Minibinder design against an SGNH hydrolase domain-containing protein

The target was an SGNH hydrolase domain-containing protein from the Pseudomonas fluorescens group.

Target sequence: MASLIGPDPSRCAPSREAQLKQIESRAKPGDVVFLASLRMPELTARPWREGESAIIDEALKELTDENMEAARTDAERLLQRLQAAQLNILIDAPKPVFKAAPNRCSDWFNHMNPVCKPGLTMERNQLERLRASQMQLLRQLETRYPALHTWDPLPLLCPGATCSAYEENAKPLFFDSNHLSGHGNRVLEPAFTAALLKIWEVPPVTE

Starting binder sequence: PRYGLFLYEEDGYLYIVLDEVDDDGDVVASSTYRVPDDTDDEPVVIDTDNVLIVLLNGFLFIVLRKVDN

Backbone model:
């Protein structure tokens, strides 16, 4: 998936050029380019027994100052080009990630897997630490690029201090460790609609 | 109109669901697009009145078209 902020921004420049040419030739001023693929670093391949804080610290090593500056430079090139085409950009702030995958933990051979029970929850403050540098970059880009809009699904998916991959009624909010289920997406629909209408300056529904 | 956009994966395929929402907040139409097999040489383009989808080499762009009104 296309990502505004990613760990390796230069790898796919030829593919991005061909895609942007299609967008530039077909999209019209005022259209919104939706970038849904910004993610926190994955946790599933890490040693969970060292505690959440240690896992988060290890994952944060991937977000070096050099990598973040390279990501900023690449993001600015993309935003400048889309903005020059008079397009808006809407990006999700990074959504929760988990230590285990809900779809894998429902498999019969994983029923008693010791990673599954604790791996389907995360403390919200640890997720906020994990995404902090990405959130800072998004805020800086929003200040510099009026066409860029961010909306944040995390408070909707995780209103309390402990985030769960399942809603109270055992409905999964996540398909795997970092992708929303159909139910998770339906939870977000009203806020996504509101964000989109705000970009287009469409007044709220009146009676 | 307003839009709800959802991405989900099922049976190894990525699906994009676009819900059209009326002024009262009710879903009045829902379109599901299965993202076709990726290519590495030419963009795969789905170009409709409501959405433009461009896929190449695992990179997906989704463009939501502004309605004139």
């Amino acid at each position: 998936m296309a990502s505004l902020i990613g760990p390796d921004p230069s790898r796919c420049a030829p593919s991005r050029e061909a895609q942007l040419k299609q967008i530039e030739s077909r999209a019209k001023p005022g259209d919104v380019v939706f970038l849904a693929s910004l993610r926190m670093p994955e946790l599933t391949a890490r040693p969970w027994r060292e505690g959440e804080s240690a896992i988060i610290d290890e994952a944060l090593k991937e977000l070096t100052d050099e990598n973040m500056e390279a990501a900023r430079t690449d993001a600015e090139r993309l935003l400048q080009r889309l903005q020059a085409a008079q397009l808006n950009i809407l990006i999700d702030a990074p959504k929760p990630v988990f230590k285990a995958a809900p779809n894998r933990c429902s498999d019969w051979f994983n029923h008693m897997n010791p990673v599954c029970k604790p791996g389907l929850t995360m403390e919200r403050n640890q997720l906020e630490r994990l995404r902090a540098s990405q959130m800072q970059l998004l805020r800086q880009l929003e200040t510099r690029y009026p066409a860029l809009h961010t909306w944040d699904p995390l408070p909707l998916l995780c209103p309390g201090a402990t985030c769960s991959a399942y809603e109270e009624n055992a409905k999964p909010l996540f398909f795997d460790s970092n992708h929303l289920s159909g139910h998770g997406n339906r939870v977000l629909e009203p806020a996504f609609t509101a964000a989109l209408l705000k970009i287009w300056e469409v007044p709220p529904v009146t009676e | 109109p307003r839009y709800g956009l959802f991405l989900y994966e099922e049976d190894g395929y990525l699906y994009i669901v676009l819900d059209e929402v009326d002024d009262d907040g009710d879903v009045v139409a829902s379109s599901t697009y299965r993202v076709p097999d990726d290519t590495d040489d030419e963009p795969v383009v789905i170009d409709t009145d409501n959405v433009l989808i461009v896929l190449l080499n695992g990179f997906l762009f989704i463009v939501l078209r502004k309605v004139d009104n």

All structures and binding effects here are computed predictions, not measurements.

Step 1. R2M+V54D edited two binder strands. R2 had rested against target T193 and L197, while V54 touched target Q19 and Q22 and made a backbone hydrogen bond to Q19. Predicted binding was much weaker, and the starting binder remained the working design. The variant had no reliable placement on the target. Aspartate suits strands poorly and is costly to bury, which may have mattered, though R2M could also have contributed.

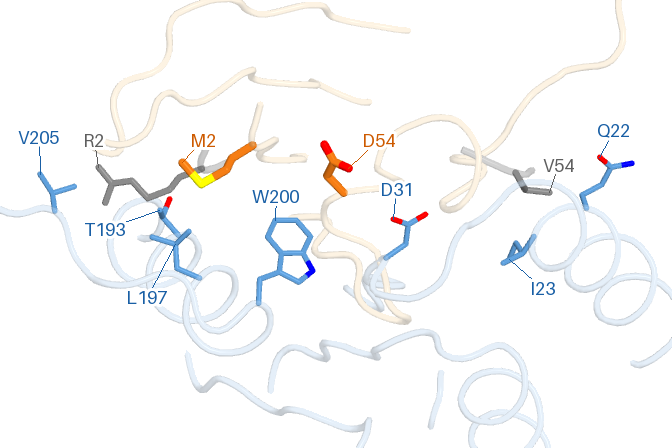
R2M+V54D overlaid on the starting pose near target Q22, T193 and L197, with old side chains gray, new ones orange and target residues blue. In every panel, a dashed line is a polar contact in that particular model; the text counts only contacts that most of the models share.

Step 2. In L7M+K66L, binder L7 had hydrogen-bonded through its backbone to target N185. K66 had done likewise with target D31 and lay against G30 and W200. Predicted binding was essentially unchanged, so neither edit was kept. The replacements preserved these contacts, and M7 also reached target M1. Backbone bonds need no particular side chain, and leucine could plausibly stand in for lysine's hydrocarbon stem.

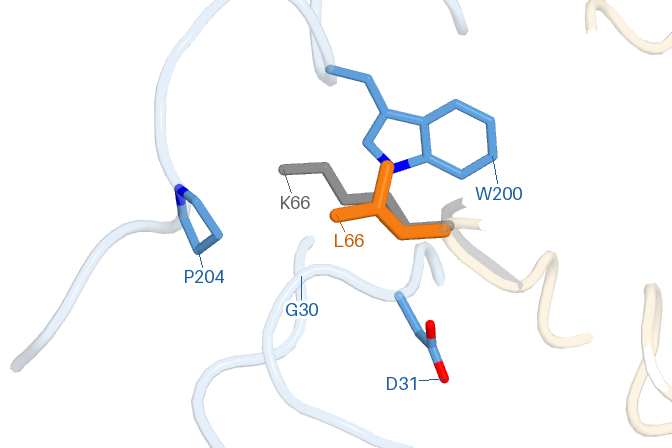
K66L beside target G30, D31 and W200.

Step 3. V45E+N50D introduced two acids. Binder V45 had touched target Q22 and R26, while N50 had no consistent partner. The pair made predicted binding much weaker and was dropped. No dependable complex emerged. Although glutamate might pair with target R26, binder D47 already did so, and valine's compact, strand-favoring shape may have been more useful.

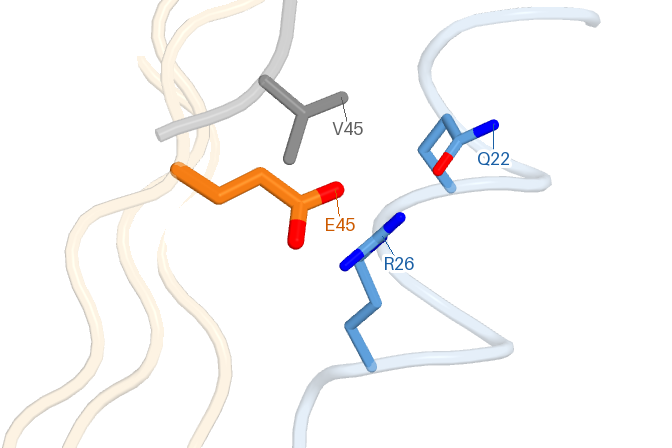
V45E overlaid on the starting pose, with target Q22 and R26.

Step 4. G4A+L56Q changed binder G4, which grazed target E189, F192 and T193, and L56, which leaned on target S15 and Q19. With much weaker predicted binding, the variant was set aside. Its position on the target was uncertain. One possibility was that even a methyl group at position 4 crowded the target helix, but this pair could not separate the two edits.

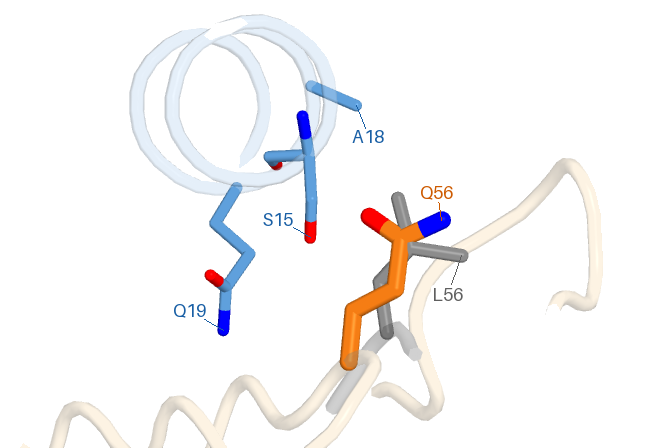
L56Q near target S15, A18 and Q19.

Step 5. L55K+R65K placed two lysines. Binder L55 had only brushed target Q19. R65 had formed a salt bridge with target D31 and a hydrogen bond to the R26 backbone. Predicted binding was stronger, and this became the working design. K55 still brushed Q19, while K65 touched D31 without either of arginine's bonds. Binder F59 and I62 gained contacts with target A2 and F34, respectively. A small shift in fit may have helped, but the local contacts did not explain the gain.

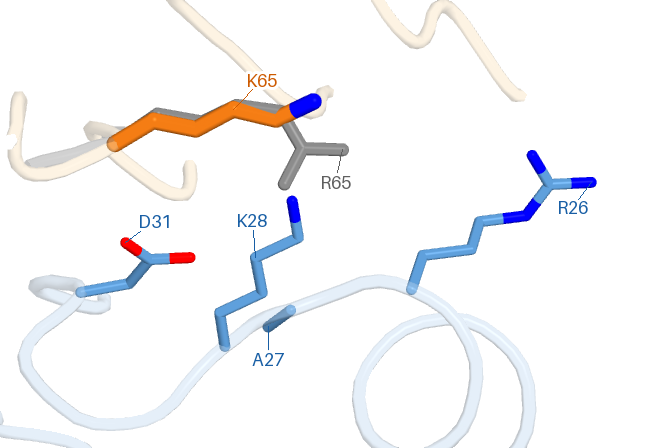
R65K with target R26, A27, K28 and D31.

Step 6. L5G+V63I altered binder L5, which lay against target F34 and F192, and V63, which met target I23 and D31. Predicted binding came out weaker, and the working design stood. G5 only skimmed target E189 and F192, whereas I63 kept valine's partners and added V33. Removing leucine from two aromatic rings probably cost hydrophobic burial, although isoleucine may also have been a tight fit.

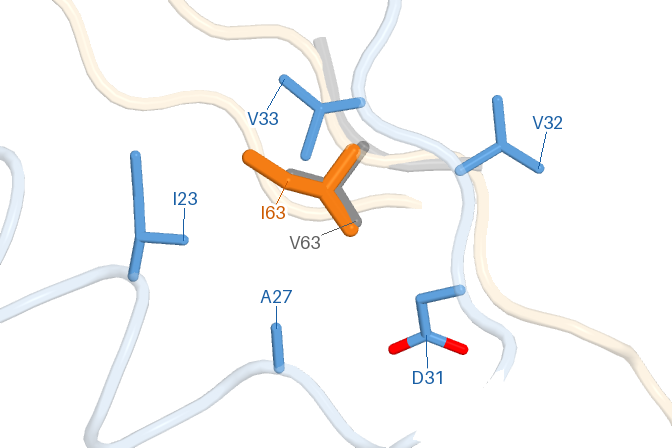
V63I among target I23, D31, V32 and V33.

Step 7. L56S+V63W shrank the binder side chain beside target S15 and Q19 and enlarged the one against target I23 and D31. This gave much weaker predicted binding and was not retained. Modeling found no convincing bound arrangement. Tryptophan was probably too bulky for the space valine had filled, though serine's share was unknown.

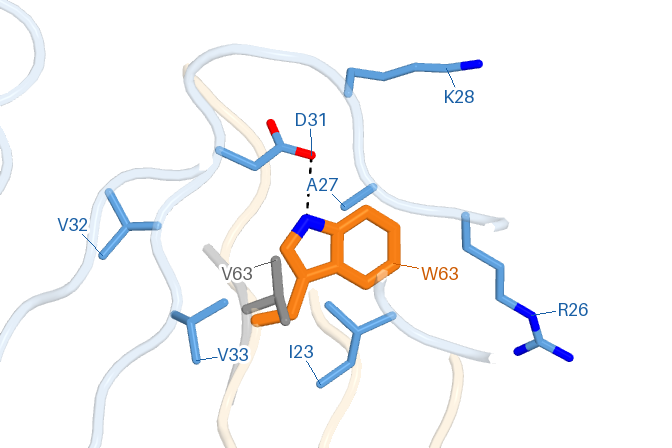
V63W near target I23, R26, D31 and V33.

Step 8. L56Q+I62V again replaced the binder leucine touching target S15 and Q19. I62 had contacted target F34 and shared a backbone hydrogen bond with it. The result was stronger predicted binding, and both edits entered the working design. Q56 touched only Q19, and V62 kept the backbone bond but gave up the other contact with F34. Binder F59 traded target C12 for R16, and binder N57 lost its hydrogen bond to target S15. These changes did not readily explain the improvement. Glutamine was evidently acceptable here, which shifted suspicion for step 4 toward G4A.

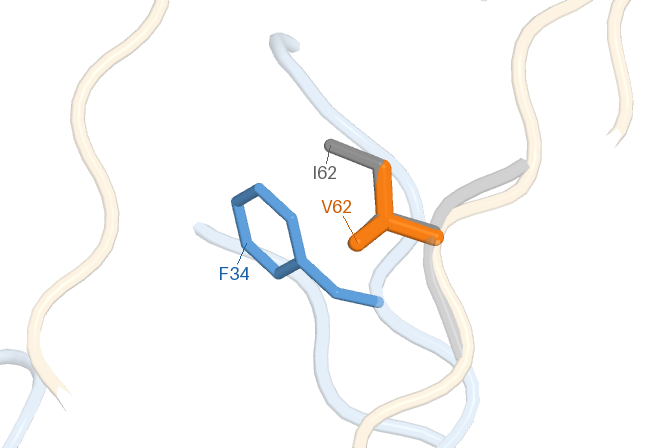
I62V next to target F34.

Step 9. F6M+Y8W edited the binder's first strand, where F6 had lain against target N185 and R186 and Y8 had no lasting contact. Predicted binding grew stronger, so both edits were carried forward. M6 kept phenylalanine's partners and added target E189, W8 lightly touched target L180 and N185, and binder L7 now reached target F34. Flexible methionine may have followed the helix surface better than a rigid ring, but neither edit could be credited alone.

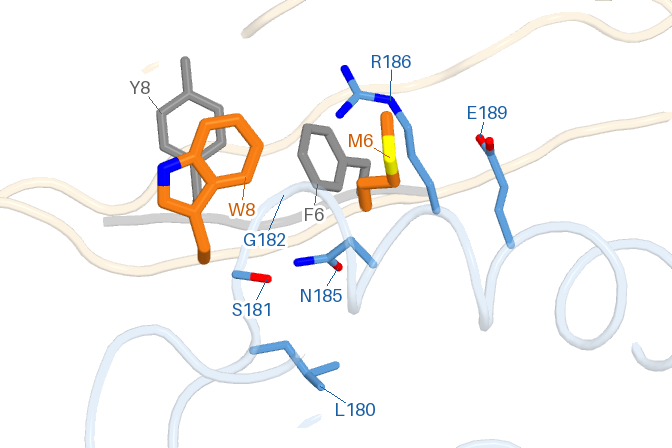
F6M+Y8W with target L180, N185, R186 and E189.

Step 10. G4A+V62I changed the binder glycine skimming target E189, F192 and T193, and the valine backbone-bonded to target F34. Predicted binding was much weaker, and the edits were discarded. A4 pressed against E189, I62 regained contact with F34, and binder D23 reached target V205. However, binder P1 and Y3 lost target W200, and M6 lost E189. As isoleucine had been present in earlier working designs, the likelier cause was alanine pushing the first strand off the helix.

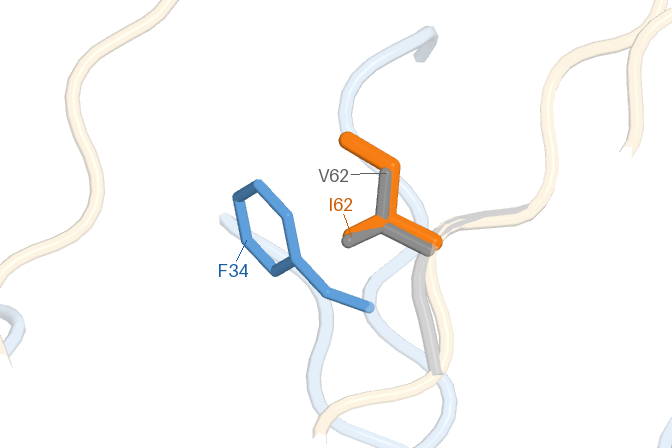
V62I beside target F34.

Step 11. In M6Q+L64I, binder M6 had touched target N185, R186 and E189. L64 had nestled against target F192, L196 and W200 while backbone-bonded to V32. Much weaker predicted binding left the working design as it was. I64 kept all of leucine's partners, but Q6 retained only N185. Binder P1 and Y3 lost target W200, and L7 lost target F34. Polar glutamine may have anchored the first strand poorly, or isoleucine's branch near the backbone may have displaced its neighbors.

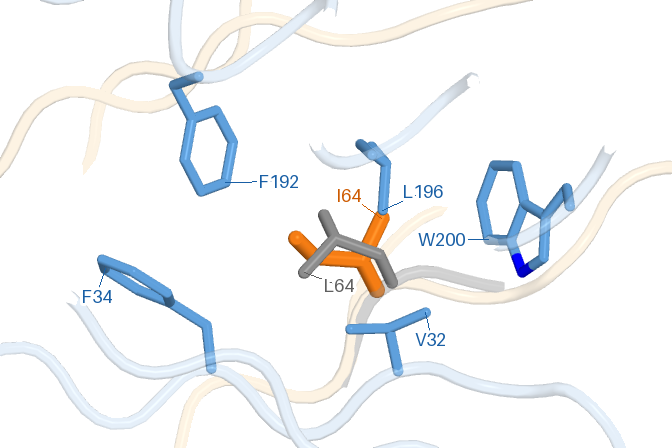
L64I among target V32, F192, L196 and W200.

Step 12. V63S+K66T introduced two small hydroxyl side chains. Binder V63 had met target I23 and D31, and K66 had lain along target G30 and W200 with a backbone bond to D31. The variant was dropped, its predicted binding much weaker. It had no well-defined docking position. Serine would offer I23 little hydrophobic surface, and threonine might cover W200 less well than lysine or leucine had.

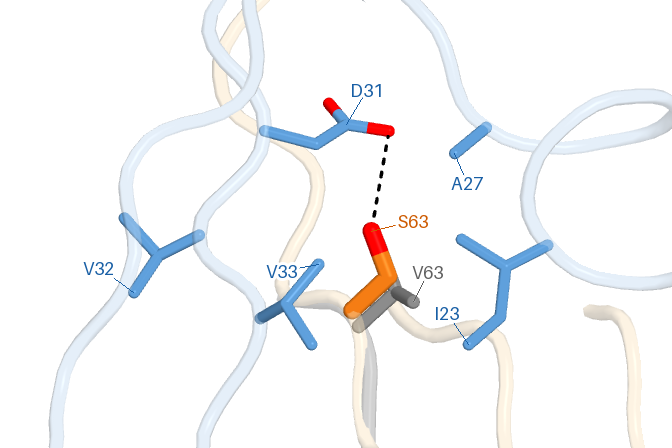
V63S near target I23, D31 and V33.

Step 13. G4E+V63M lengthened binder position 4, close to target E189, F192 and T193, and position 63, against target I23 and D31. Predicted binding again proved much weaker, and neither edit was kept. No trustworthy complex was obtained. Glutamate would bring bulk and a like charge next to E189, consistent with the alanine results. Methionine may also have overfilled valine's space.

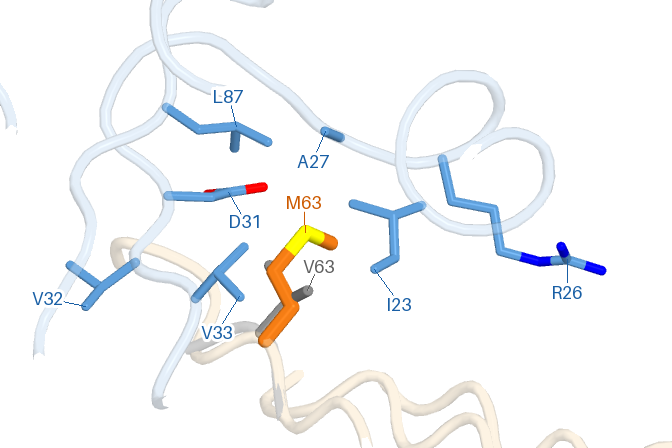
V63M with target I23, R26, D31 and V33.

Step 14. L64W+K65I replaced binder L64, seated against target F192, L196 and W200, and K65, which touched target D31. These edits were set aside after predicted binding came out much weaker. The binder could not be placed with confidence. Tryptophan may have crowded the hydrophobic patch and disrupted the backbone bond to target V32, while isoleucine removed a positive charge beside an acid.

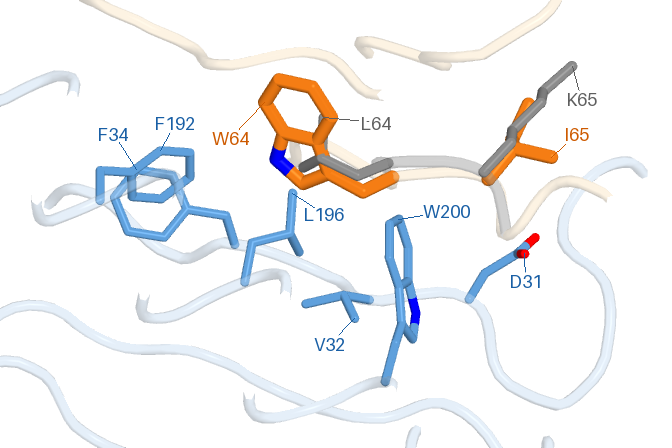
L64W+K65I near target D31, F192, L196 and W200.

Step 15. D19H+V62I changed binder D19, which sat against the like-charged target E189, and V62, backbone-bonded to target F34. Predicted binding stayed about level, and the working design was retained. H19 hydrogen-bonded to E189 and I62 touched F34, while binder L7 lost F34. Relieving the repulsion brought no net gain, perhaps because V62I offset it. The tolerance of V62I here further implicated G4A in step 10.

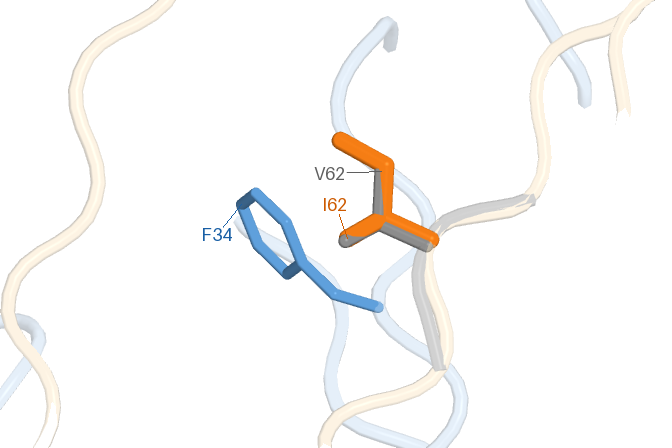
V62I against target F34.

Step 16. I46V+K65E edited binder I46, which had no regular target contact, and K65, beside target D31. Predicted binding was much weaker, and the pair was not adopted. No credible bound structure resulted. Repulsion between binder E65 and target D31 was the simplest explanation, although I46V could have disturbed the binder's own fold.

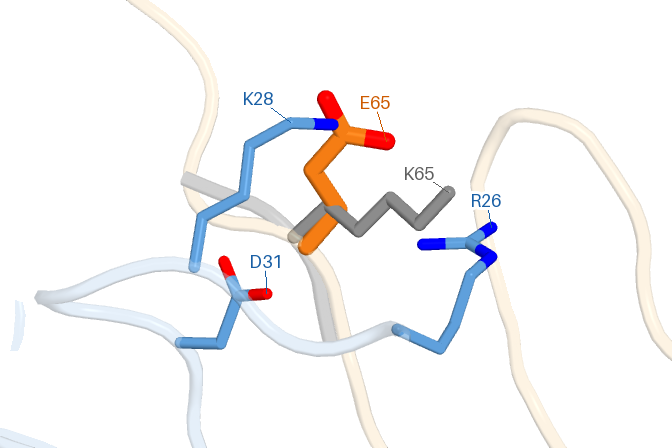
K65E with target R26, K28 and D31.

The best design overall came from step 9 and carried F6M+Y8W+L55K+L56Q+I62V+R65K. Its predicted binding was much stronger than that of the start, and its interface was modeled with confidence.

Final binder sequence: PRYGLMLWEEDGYLYIVLDEVDDDGDVVASSTYRVPDDTDDEPVVIDTDNVLIVKQNGFLFVVLKKVDN

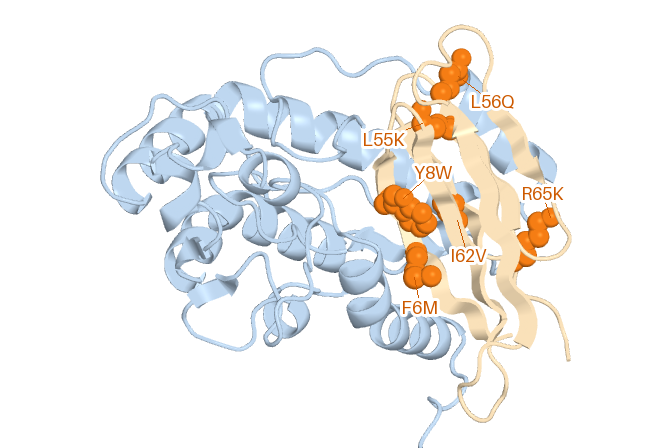
The final complex, with the target pale blue, the binder pale orange and side chains that differ from the start as orange spheres.

The predictions favored a binder strand paired with the target's own, with binder V62 and L64 backbone-bonded to target F34 and V32. Hydrophobic side chains surrounded this pairing: binder F61 against target L20, I23, V33, L35 and L78, leucine at 64 against target F192, L196 and W200, and leucine at 5 against target F34 and F192. Compact valine appeared to suit position 63, since every variant replacing it, larger or smaller, had weaker predicted binding.

Along the target helix bearing N185 to W200, the models favored glycine at binder position 4, methionine at 6 together with tryptophan at 8, and backbone bonds from binder Y3, L5 and L7. On the helix bearing target Q19, Q22 and R26, they favored keeping binder V45 and V54. Binder D47 and E9 formed salt bridges with target R26 and R39, respectively. A basic residue suited position 65 beside target D31, while 66 accepted lysine or leucine against target W200.

The predictions argued against any side chain at binder position 4, removing the one at 5, tryptophan at 63 or 64, and acids at 45, 54 or 65. Because every edit was tested in a pair, these preferences for individual positions remained inferences.